The target is the SRP19 subunit of the signal recognition particle from a Thermoplasmata archaeon, possibly a single domain of it: MPDHLYVYPTYLERGASRQDGRRIPATLALENASHEEIEAAARRLGFTATDEPNKQYPRTAFDSAGRVKIQKPPSMPKTRVLRALAEEIRRGRGRSGKP

The starting binder is a 118-residue nanobody (VHH): QVQLVETGGGLVQPGGSLKLSCAASGSLSNFRYAGWYRQAPGKQRELVATMIIALDTDSEDSVKGRFTISRDNAKNTVYLQMNSLKPEDTAVYYCNAVLKDEPDDEYWGQGTQVTVSS

This is the structural model for those sequences.
């Protein structure tokens, strides 16, 4: 039975501390990651993804727009999915030179 | 029906090496995700290594210093290279995978025994 992972842009945001909600190392994180980029990256990686633009990360030090619901295999680690998303978004940004 | 087949297990002395293989039987679909797990007697199954094939089919390996997960593009087979083996590495090793054409279905092998004995 598949598991769901909700991914907020804050999880991948370089400007957020771990306490603020970042869930990947800062060296892998992105500036101004968006829910649209997360959905597109998830789909390119082969995940079933549903964009939820009207859901927001619960307030801490960051407000973020939207989230993406991703179906993942139960045995795949959540942190592996998050790092894969960040790398795929970075690949898509590579021609623009964005971090 | 899809079946994952592990090979390469066996008895090895401490400090030795083994290379485990995992191939899908009953499907032409390539791997999208592969992982290796191990379970020693009386212990919970634990993750050893993972790979998401779609990220980098030619260069992406993500492994700690003794064990390396890899794939052979030509054979659509996933491997676990285990170096500097220790008695505590003794366990049944299981392959776990998701196929490209069935992204919501997860498969497990029956396991292969690795025994490191001094």
């Amino acid at each position: 039975m598949p598991d769901h992972l909700y991914v907020y842009p804050t999880y991948l945001e370089r400007g957020a501390s771990r306490q603020d909600g970042r869930r990947i190392p800062a060296t892998l994180a992105l500036e101004n990651a968006s829910h649209e980029e997360i959905e597109a990256a998830a789909r390119r990686l082969g995940f079933t993804a549903t964009d939820e633009p009207n859901k927001q990360y619960p307030r801490t030090a960051f407000d973020s727009a939207g989230r993406v619901k991703i179906q993942k295999p139960p045995s795949m680690p959540k942190t592996r999915v998050l790092r894969a998303l960040a790398e795929e978004i970075r690949r898509g940004r590579g021609r623009s030179g964005k971090p | 029906q899809v079946q994952l087949v592990e090979t390469g297990g066996g008895l090895v002395q401490p400090g030795g090496s083994l290379k485990l293989s995992c191939a899908a039987s009953g499907s032409l679909s390539n791997f999208r995700y592969a992982g290796w797990y191990r379970q020693a007697p009386g212990k919970q199954r634990e993750l050893v290594a993972t790979m998401i094939i779609a990220l980098d089919t030619d260069s992406e390996d993500s492994v700690k210093g003794r064990f390396t997960i890899s794939r052979d593009n030509a054979k659509n087979t996933v491997y676990l290279q285990m170096n500097s083996l220790k008695p505590e590495d003794t366990a049944v090793y299981y392959c776990n995978a998701v196929l490209k054409d069935e992204p919501d279905d997860e498969y497990w092998g029956q396991g292969t025994q690795v025994t490191v004995s001094s």

Residues are numbered sequentially along each chain, without an antibody numbering scheme. The site spans the target's Leu45–Thr48 and Gln71–Pro77 stretches and a helix face running from Arg80 to Arg91. At the start, the binder's CDR1 meets target Gly46 and Met76, CDR2 meets Leu45, Arg80 and Arg91, and CDR3 and the framework flank Pro73, Ser75 and Pro77. All structures and binding effects here are computed, and only experiments could confirm them.

In the first trial, Pro103→Leu in CDR3 appears detrimental to predicted binding. The proline only grazes target Pro73, and the leucine variant cannot be placed reliably on the target. The loop may miss proline's rigidity or lack room for leucine, but the contacts do not settle this. The swap is dropped.

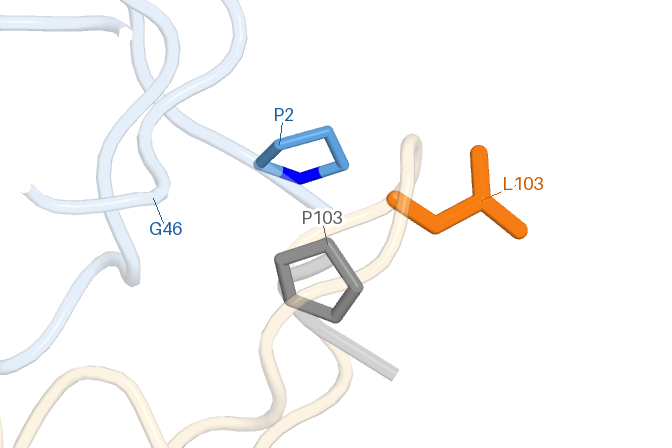
Pro103→Leu, laid onto the earlier design's pose near target Pro2 and Gly46, with the old side chain gray, the new one orange and target residues blue. Dashes in these pictures mark polar contacts in a single prediction; the description keeps to bonds found in a majority of the models.

For Arg32→Leu in CDR1 with Asp104→Ala in CDR3, the predicted verdict is a gain. Arg32 hydrogen-bonds to the backbone of target Gly46, whereas leucine gives up that bond and nestles against Gly46, Phe47 and Pro73, a nonpolar patch that plausibly suits it better. Position 104 trades a faint contact with target Gln71 for packing against Pro2. Elsewhere, binder Glu60 gains a salt bridge to target Arg80. The trial cannot divide the credit, and both swaps are carried forward.

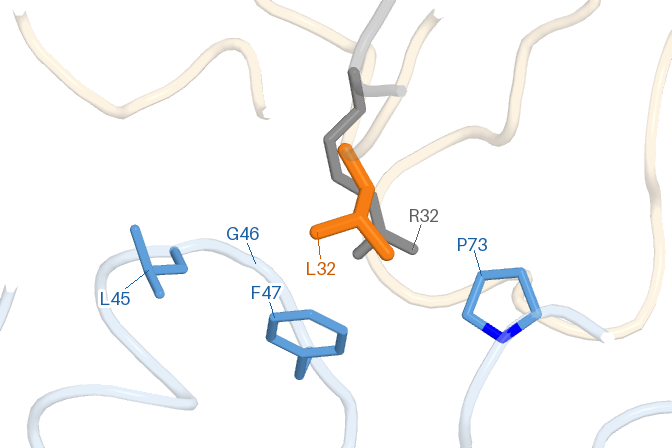
Arg32→Leu beside target Leu45, Gly46, Phe47 and Pro73.

The variant with Tyr33→Thr, Pro103→Tyr and Ala104→Glu is predicted to bind far more weakly than the best design so far. The original residues rest against target Met76, Gln71 and Pro2, respectively, while the variant has no dependable pose. Added bulk and charge in CDR3 could be responsible, as could the change in CDR1. None of the swaps is kept.

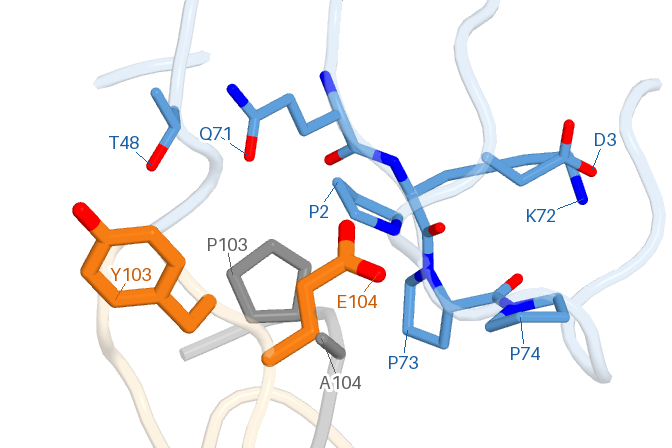
Ala104→Glu and Pro103→Tyr near target Pro2, Gln71, Lys72 and Pro73.

When Leu32→Asn and Ala104→Pro enter the binder, predicted affinity falls sharply. The contacts of Leu32 with target Gly46, Phe47 and Pro73, and of Ala104 with Pro2, give way to an uncertain binding mode. A polar amide is probably a poor match for that patch, and a second consecutive proline may constrain CDR3. Both are discarded.

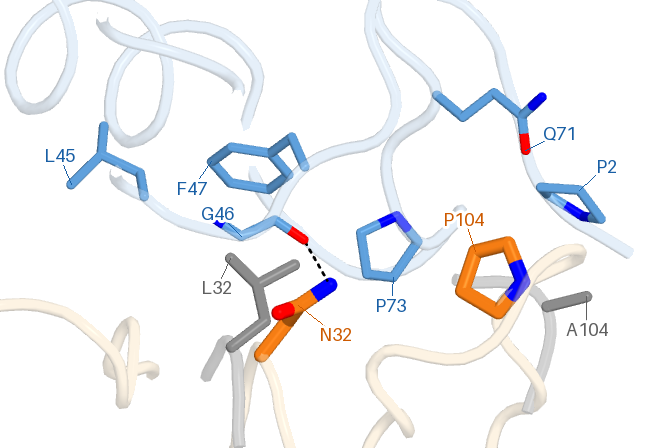
Leu32→Asn and Ala104→Pro near target Pro2, Gly46, Phe47 and Pro73.

After Leu55→Ile in CDR2 and Asn96→Ser in CDR3, the binder is expected to bind more loosely. Leu55 reaches target Leu45, Ala84, Glu87 and Arg91, but isoleucine, which branches closer to the backbone, retains only Leu45. The shorter Ser96 loses asparagine's hydrogen bond to target Ser75, and the backbone bond from binder Asp101 to target Gly46 also disappears. Either swap could account for the loss, and neither is kept.

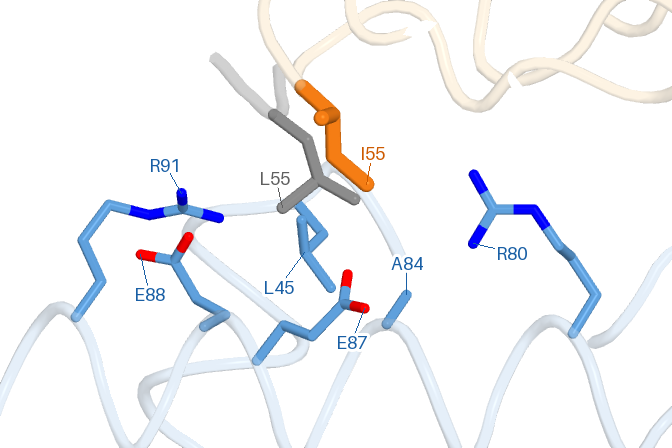
Leu55→Ile facing target Leu45, Ala84, Glu87 and Arg91.

With Thr57→His in CDR2, modelled binding holds about steady. Threonine has no lasting contact with the target, and histidine merely brushes target Glu87, suggesting a peripheral position. The bond between binder Asp101 and target Gly46 is lost again, at no evident net cost. Thr57 stays.

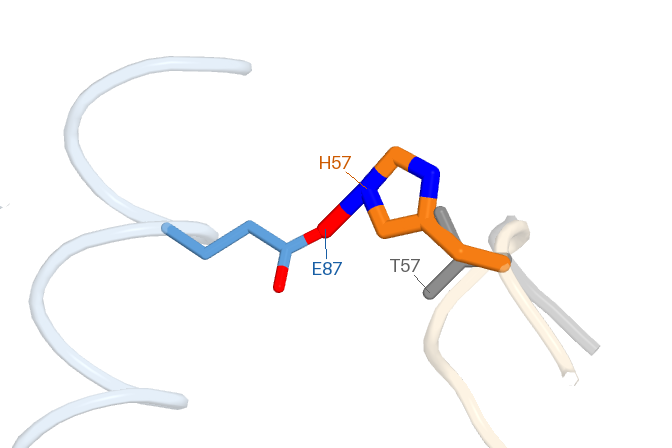
Thr57→His near target Glu87.

Thr50→Ile in CDR2 appears beneficial to predicted binding. Threonine hydrogen-bonds to target Arg80, while isoleucine forgoes that bond, stays against Arg80 and adds contact with Met76. Covering methionine and the aliphatic part of arginine seems to be worth more than the polar interaction. Binder Tyr33 also gains contact with target Pro73, although binder Glu106 loses its packing against Ser75. Ile50 is carried forward.

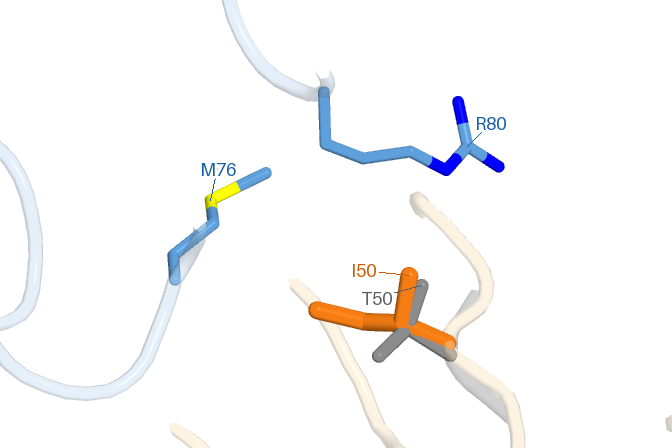
Thr50→Ile beside target Met76 and Arg80.

For Glu102→Ser in CDR3, the computed verdict is neutral. Neither residue makes a persistent contact with the target, which probably explains why removing the charge matters little. The best design so far is unchanged.

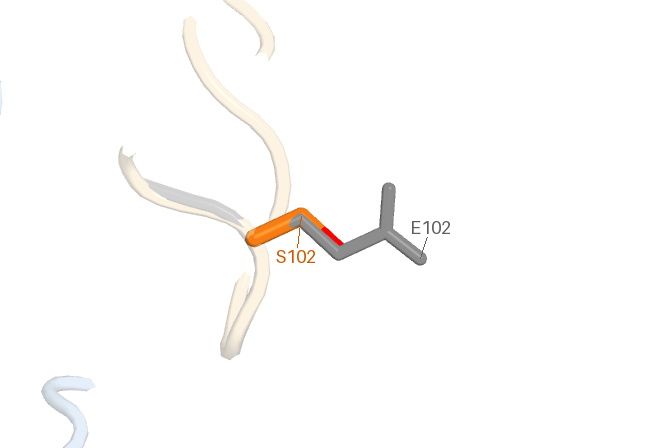
Glu102→Ser, with no target residue close enough to be drawn.

The variant with Ile52→Val in CDR2 and Val98→Ile in CDR3 is a much weaker predicted binder than the best design so far. Position 52 shifts from target Met76 to Ala84. Ile98 still meets target Pro73, but binder Leu32 and Tyr33 both lose it. The larger residue at 98 may crowd its neighbors away, though the swaps are not separated here. Both are set aside.

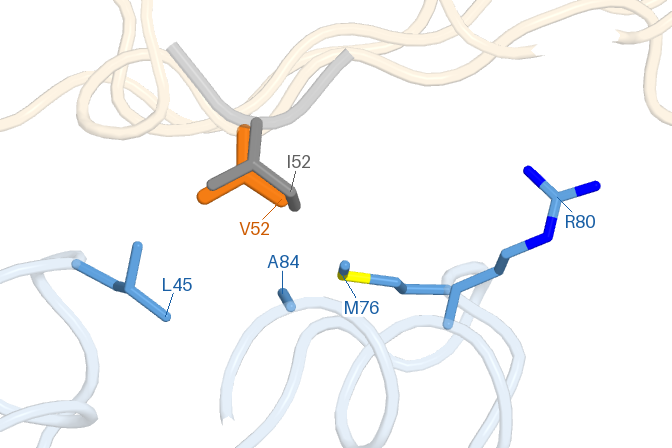
Ile52→Val among target Leu45, Met76, Arg80 and Ala84.

When Glu102→Ser and Pro103→Ser go in together, predicted affinity rises. Position 102 remains out of contact. Ser103 gives up proline's contact with target Pro2, keeps Gln71 and Pro73, and adds a hydrogen bond to the Gln71 backbone, which proline cannot donate. Because Glu102→Ser alone is neutral in the same background, Ser103 is the likelier source of the gain. Both are carried forward.

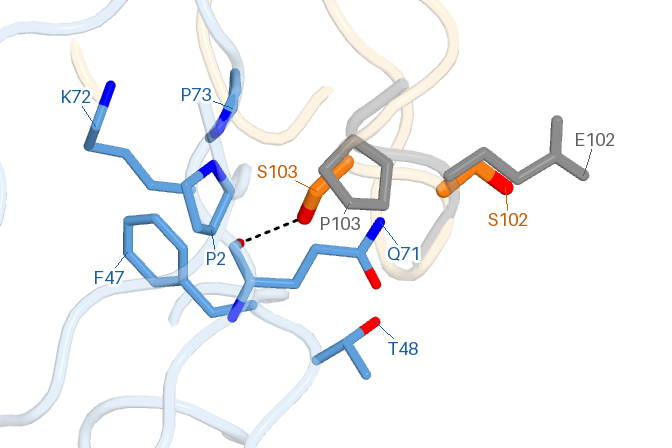
Pro103→Ser and Glu102→Ser near target Pro2, Gln71, Lys72 and Pro73.

After Ile50→Glu, Asp56→Tyr and Val98→Phe, the binder is expected to bind far more loosely. Glu50 forms a salt bridge with target Arg80 but abandons Met76, and binder Glu60 loses its own bridge to Arg80, so one ion pair simply replaces another. Tyr56 loses aspartate's marginal contact with target Arg91. Phe98 spreads across target Pro73, Pro74 and Ser75, while binder Tyr33 loses Pro73 and Ser103 loses its packing against Gln71. This again suggests crowding around 98, without isolating it. All three are rejected.

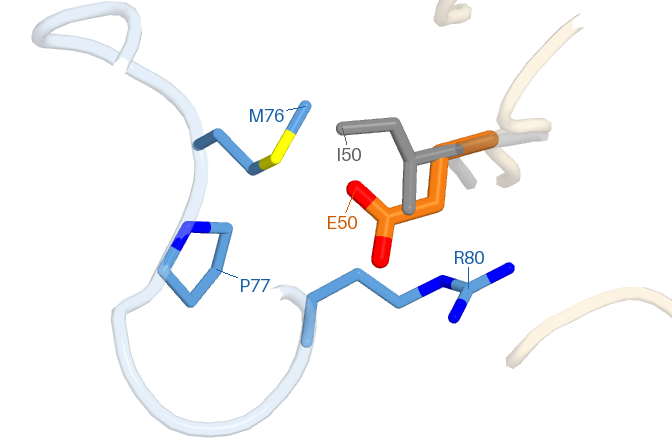
Ile50→Glu beside target Met76, Pro77 and Arg80.

With Tyr33→Ser, Ile52→Val and Val98→Ala, modelled binding rises. All three side chains shrink. Ser33 only skims target Pro73 and Met76, which tyrosine covers, and Val52 moves from Met76 to Leu45 and Ala84. Ala98 keeps its contact with target Pro73, and binder Glu106 now reaches that proline too, although binder Ser103 loses its packing against Gln71. Less bulk may let the loops settle more closely. Val52 also occurs in the earlier loss with Ile98, so its surroundings seem to matter. The three swaps are carried forward together.

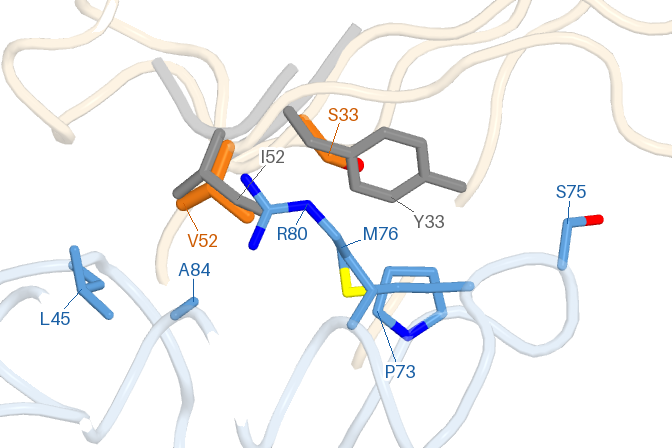
Ile52→Val and Tyr33→Ser near target Leu45, Pro73, Met76 and Ala84.

Asp101→Pro in CDR3 appears inconsequential for predicted binding. Aspartate makes a backbone-to-backbone hydrogen bond with target Gly46, whereas proline, which has no backbone NH, only grazes Gly46 and Thr48. Binder Ser102 takes over the bond and contacts target Phe47, which may compensate. Asp101 is retained.

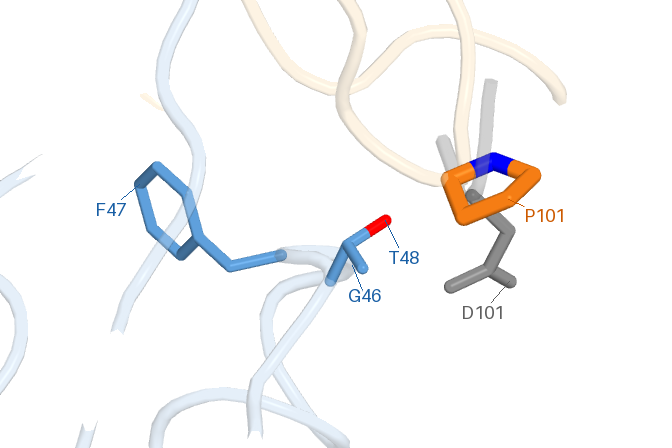
Asp101→Pro beside target Gly46, Phe47 and Thr48.

For Ser33→Tyr, Val52→Ile and Asp101→Pro, the predicted verdict is neutral. Tyr33 restores full contact with target Pro73 and Met76, and Ile52 turns from Leu45 and Ala84 toward Met76 and Arg80. With Pro101 present, binder Ser102 again bonds to target Gly46 and meets Phe47, and here its backbone also bonds to Thr48. The rearranged contacts bring no net advantage, and the swaps are not adopted.

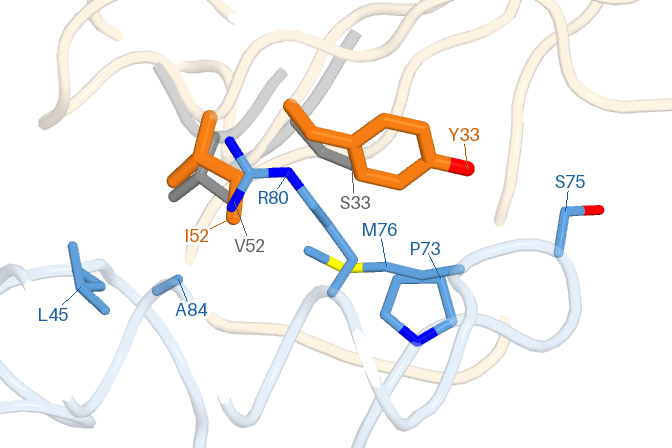
Val52→Ile and Ser33→Tyr near target Leu45, Pro73, Met76 and Arg80.

The variant with only Ser33→Tyr and Val52→Ile is predicted to bind more weakly than the best design so far. Tyr33 rests against target Pro73 without reaching Met76, and Ile52 keeps Ala84 but exchanges Leu45 for Met76. The smaller pair is thus favored in this background. The contrast with the previous trial suggests that the extra Ser102 contacts accompanying Pro101 offset a cost of the larger pair. Ser33 and Val52 stay.

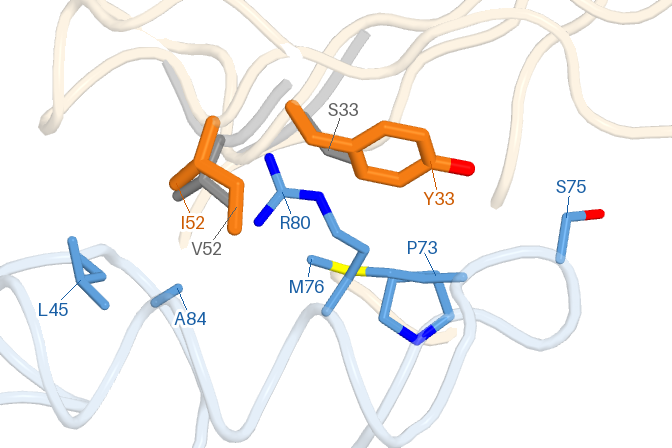
Val52→Ile and Ser33→Tyr near target Pro73, Met76, Arg80 and Ala84.

When Leu32→Arg restores the starting residue, predicted affinity falls steeply. Arginine keeps contact with target Gly46 but loses Phe47 and Pro73. Binder Val52 also loses target Ala84, and the salt bridge from binder Glu60 to target Arg80 breaks. This single swap isolates the value of Leu32, which appears both to cover the nonpolar patch and to steady the wider interface. The leucine remains.

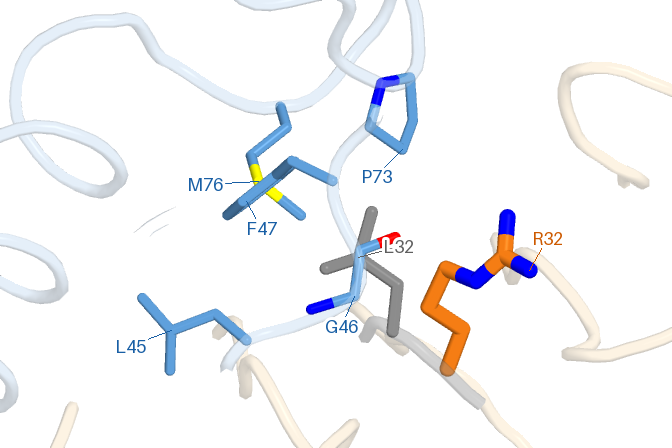
Leu32→Arg beside target Gly46, Phe47, Pro73 and Met76.

After Val52→Ile and Thr57→Ser, the binder is expected to bind about as before. Ile52 keeps target Leu45 and trades Ala84 for Met76, while position 57 stays clear of the target with either residue. Position 52 therefore seems to accept both hydrophobic side chains, pointing to Tyr33, or its pairing with Ile52, as the source of their earlier joint loss. Neither swap is adopted.

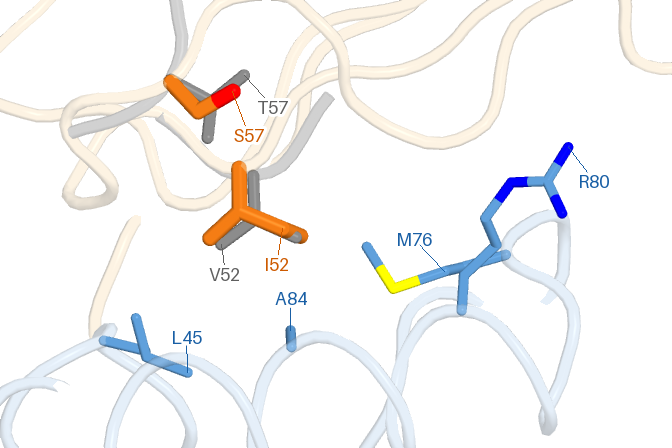
Val52→Ile and Thr57→Ser, with target Leu45, Met76, Arg80 and Ala84.

With Ser33→Gly and Leu55→Ile, modelled binding drops. Gly33 retains only a faint contact with target Met76. Ile55 keeps target Leu45, Glu87 and Glu88 and gains Arg91, but loses Ala84, as it does in its earlier trial. Binder Val52 slides from target Leu45 to Met76. Binder Asp56 replaces Glu60 as the partner of target Arg80 and comes close to the like-charged Glu87. That repulsion, isoleucine's shape or glycine's flexibility could each contribute. Both swaps are dropped.

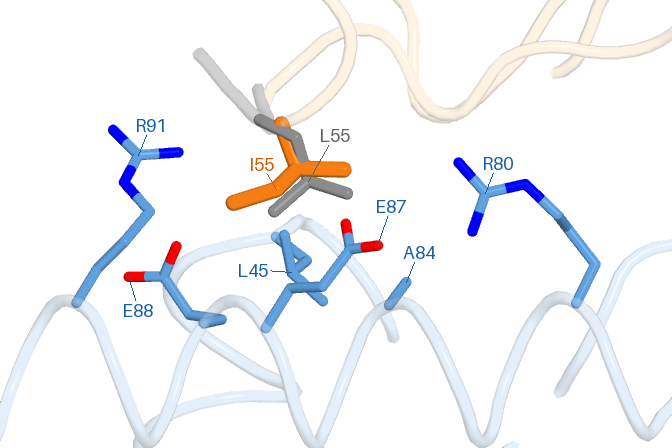
Leu55→Ile facing target Leu45, Ala84, Glu87, Glu88 and Arg91.

The best design overall carries Arg32→Leu, Tyr33→Ser, Thr50→Ile, Ile52→Val, Val98→Ala, Glu102→Ser, Pro103→Ser and Asp104→Ala. It has a confidently modelled interface and is predicted to bind far better than the starting nanobody: QVQLVETGGGLVQPGGSLKLSCAASGSLSNFLSAGWYRQAPGKQRELVAIMVIALDTDSEDSVKGRFTISRDNAKNTVYLQMNSLKPEDTAVYYCNAALKDSSADEYWGQGTQVTVSS

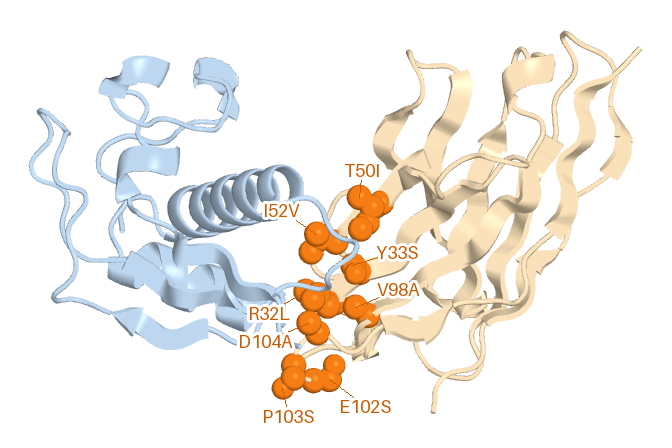
The whole final complex, with the target pale blue, the binder pale orange and the side chains that differ from the start as orange spheres.

For this target, the predictions favor compact hydrophobic side chains at the center of the interface. The clearest cases are binder Leu32 against target Gly46, Phe47 and Pro73, and binder Ile50 against target Met76 and Arg80. Valine or isoleucine at binder position 52 and leucine at 55 cover target Leu45 and the neighboring helix. Near target Pro73, small residues are favored at binder positions 33, 98, 103 and 104, though mostly on evidence from combined swaps. Binder positions 57 and 102 tolerate the changes tried.

Polar contacts frame this core. Binder Tyr37 and Glu106 hydrogen-bond to target Ser75, binder Glu60 pairs with target Arg80, and the backbones of binder Ala54 and Asp101 bond to target Arg91 and Gly46, respectively. The predictions disfavor arginine at binder position 32 and leucine at 103. Less directly, they argue against asparagine at 32, glutamate at 50, isoleucine at 55 and anything larger than valine at 98.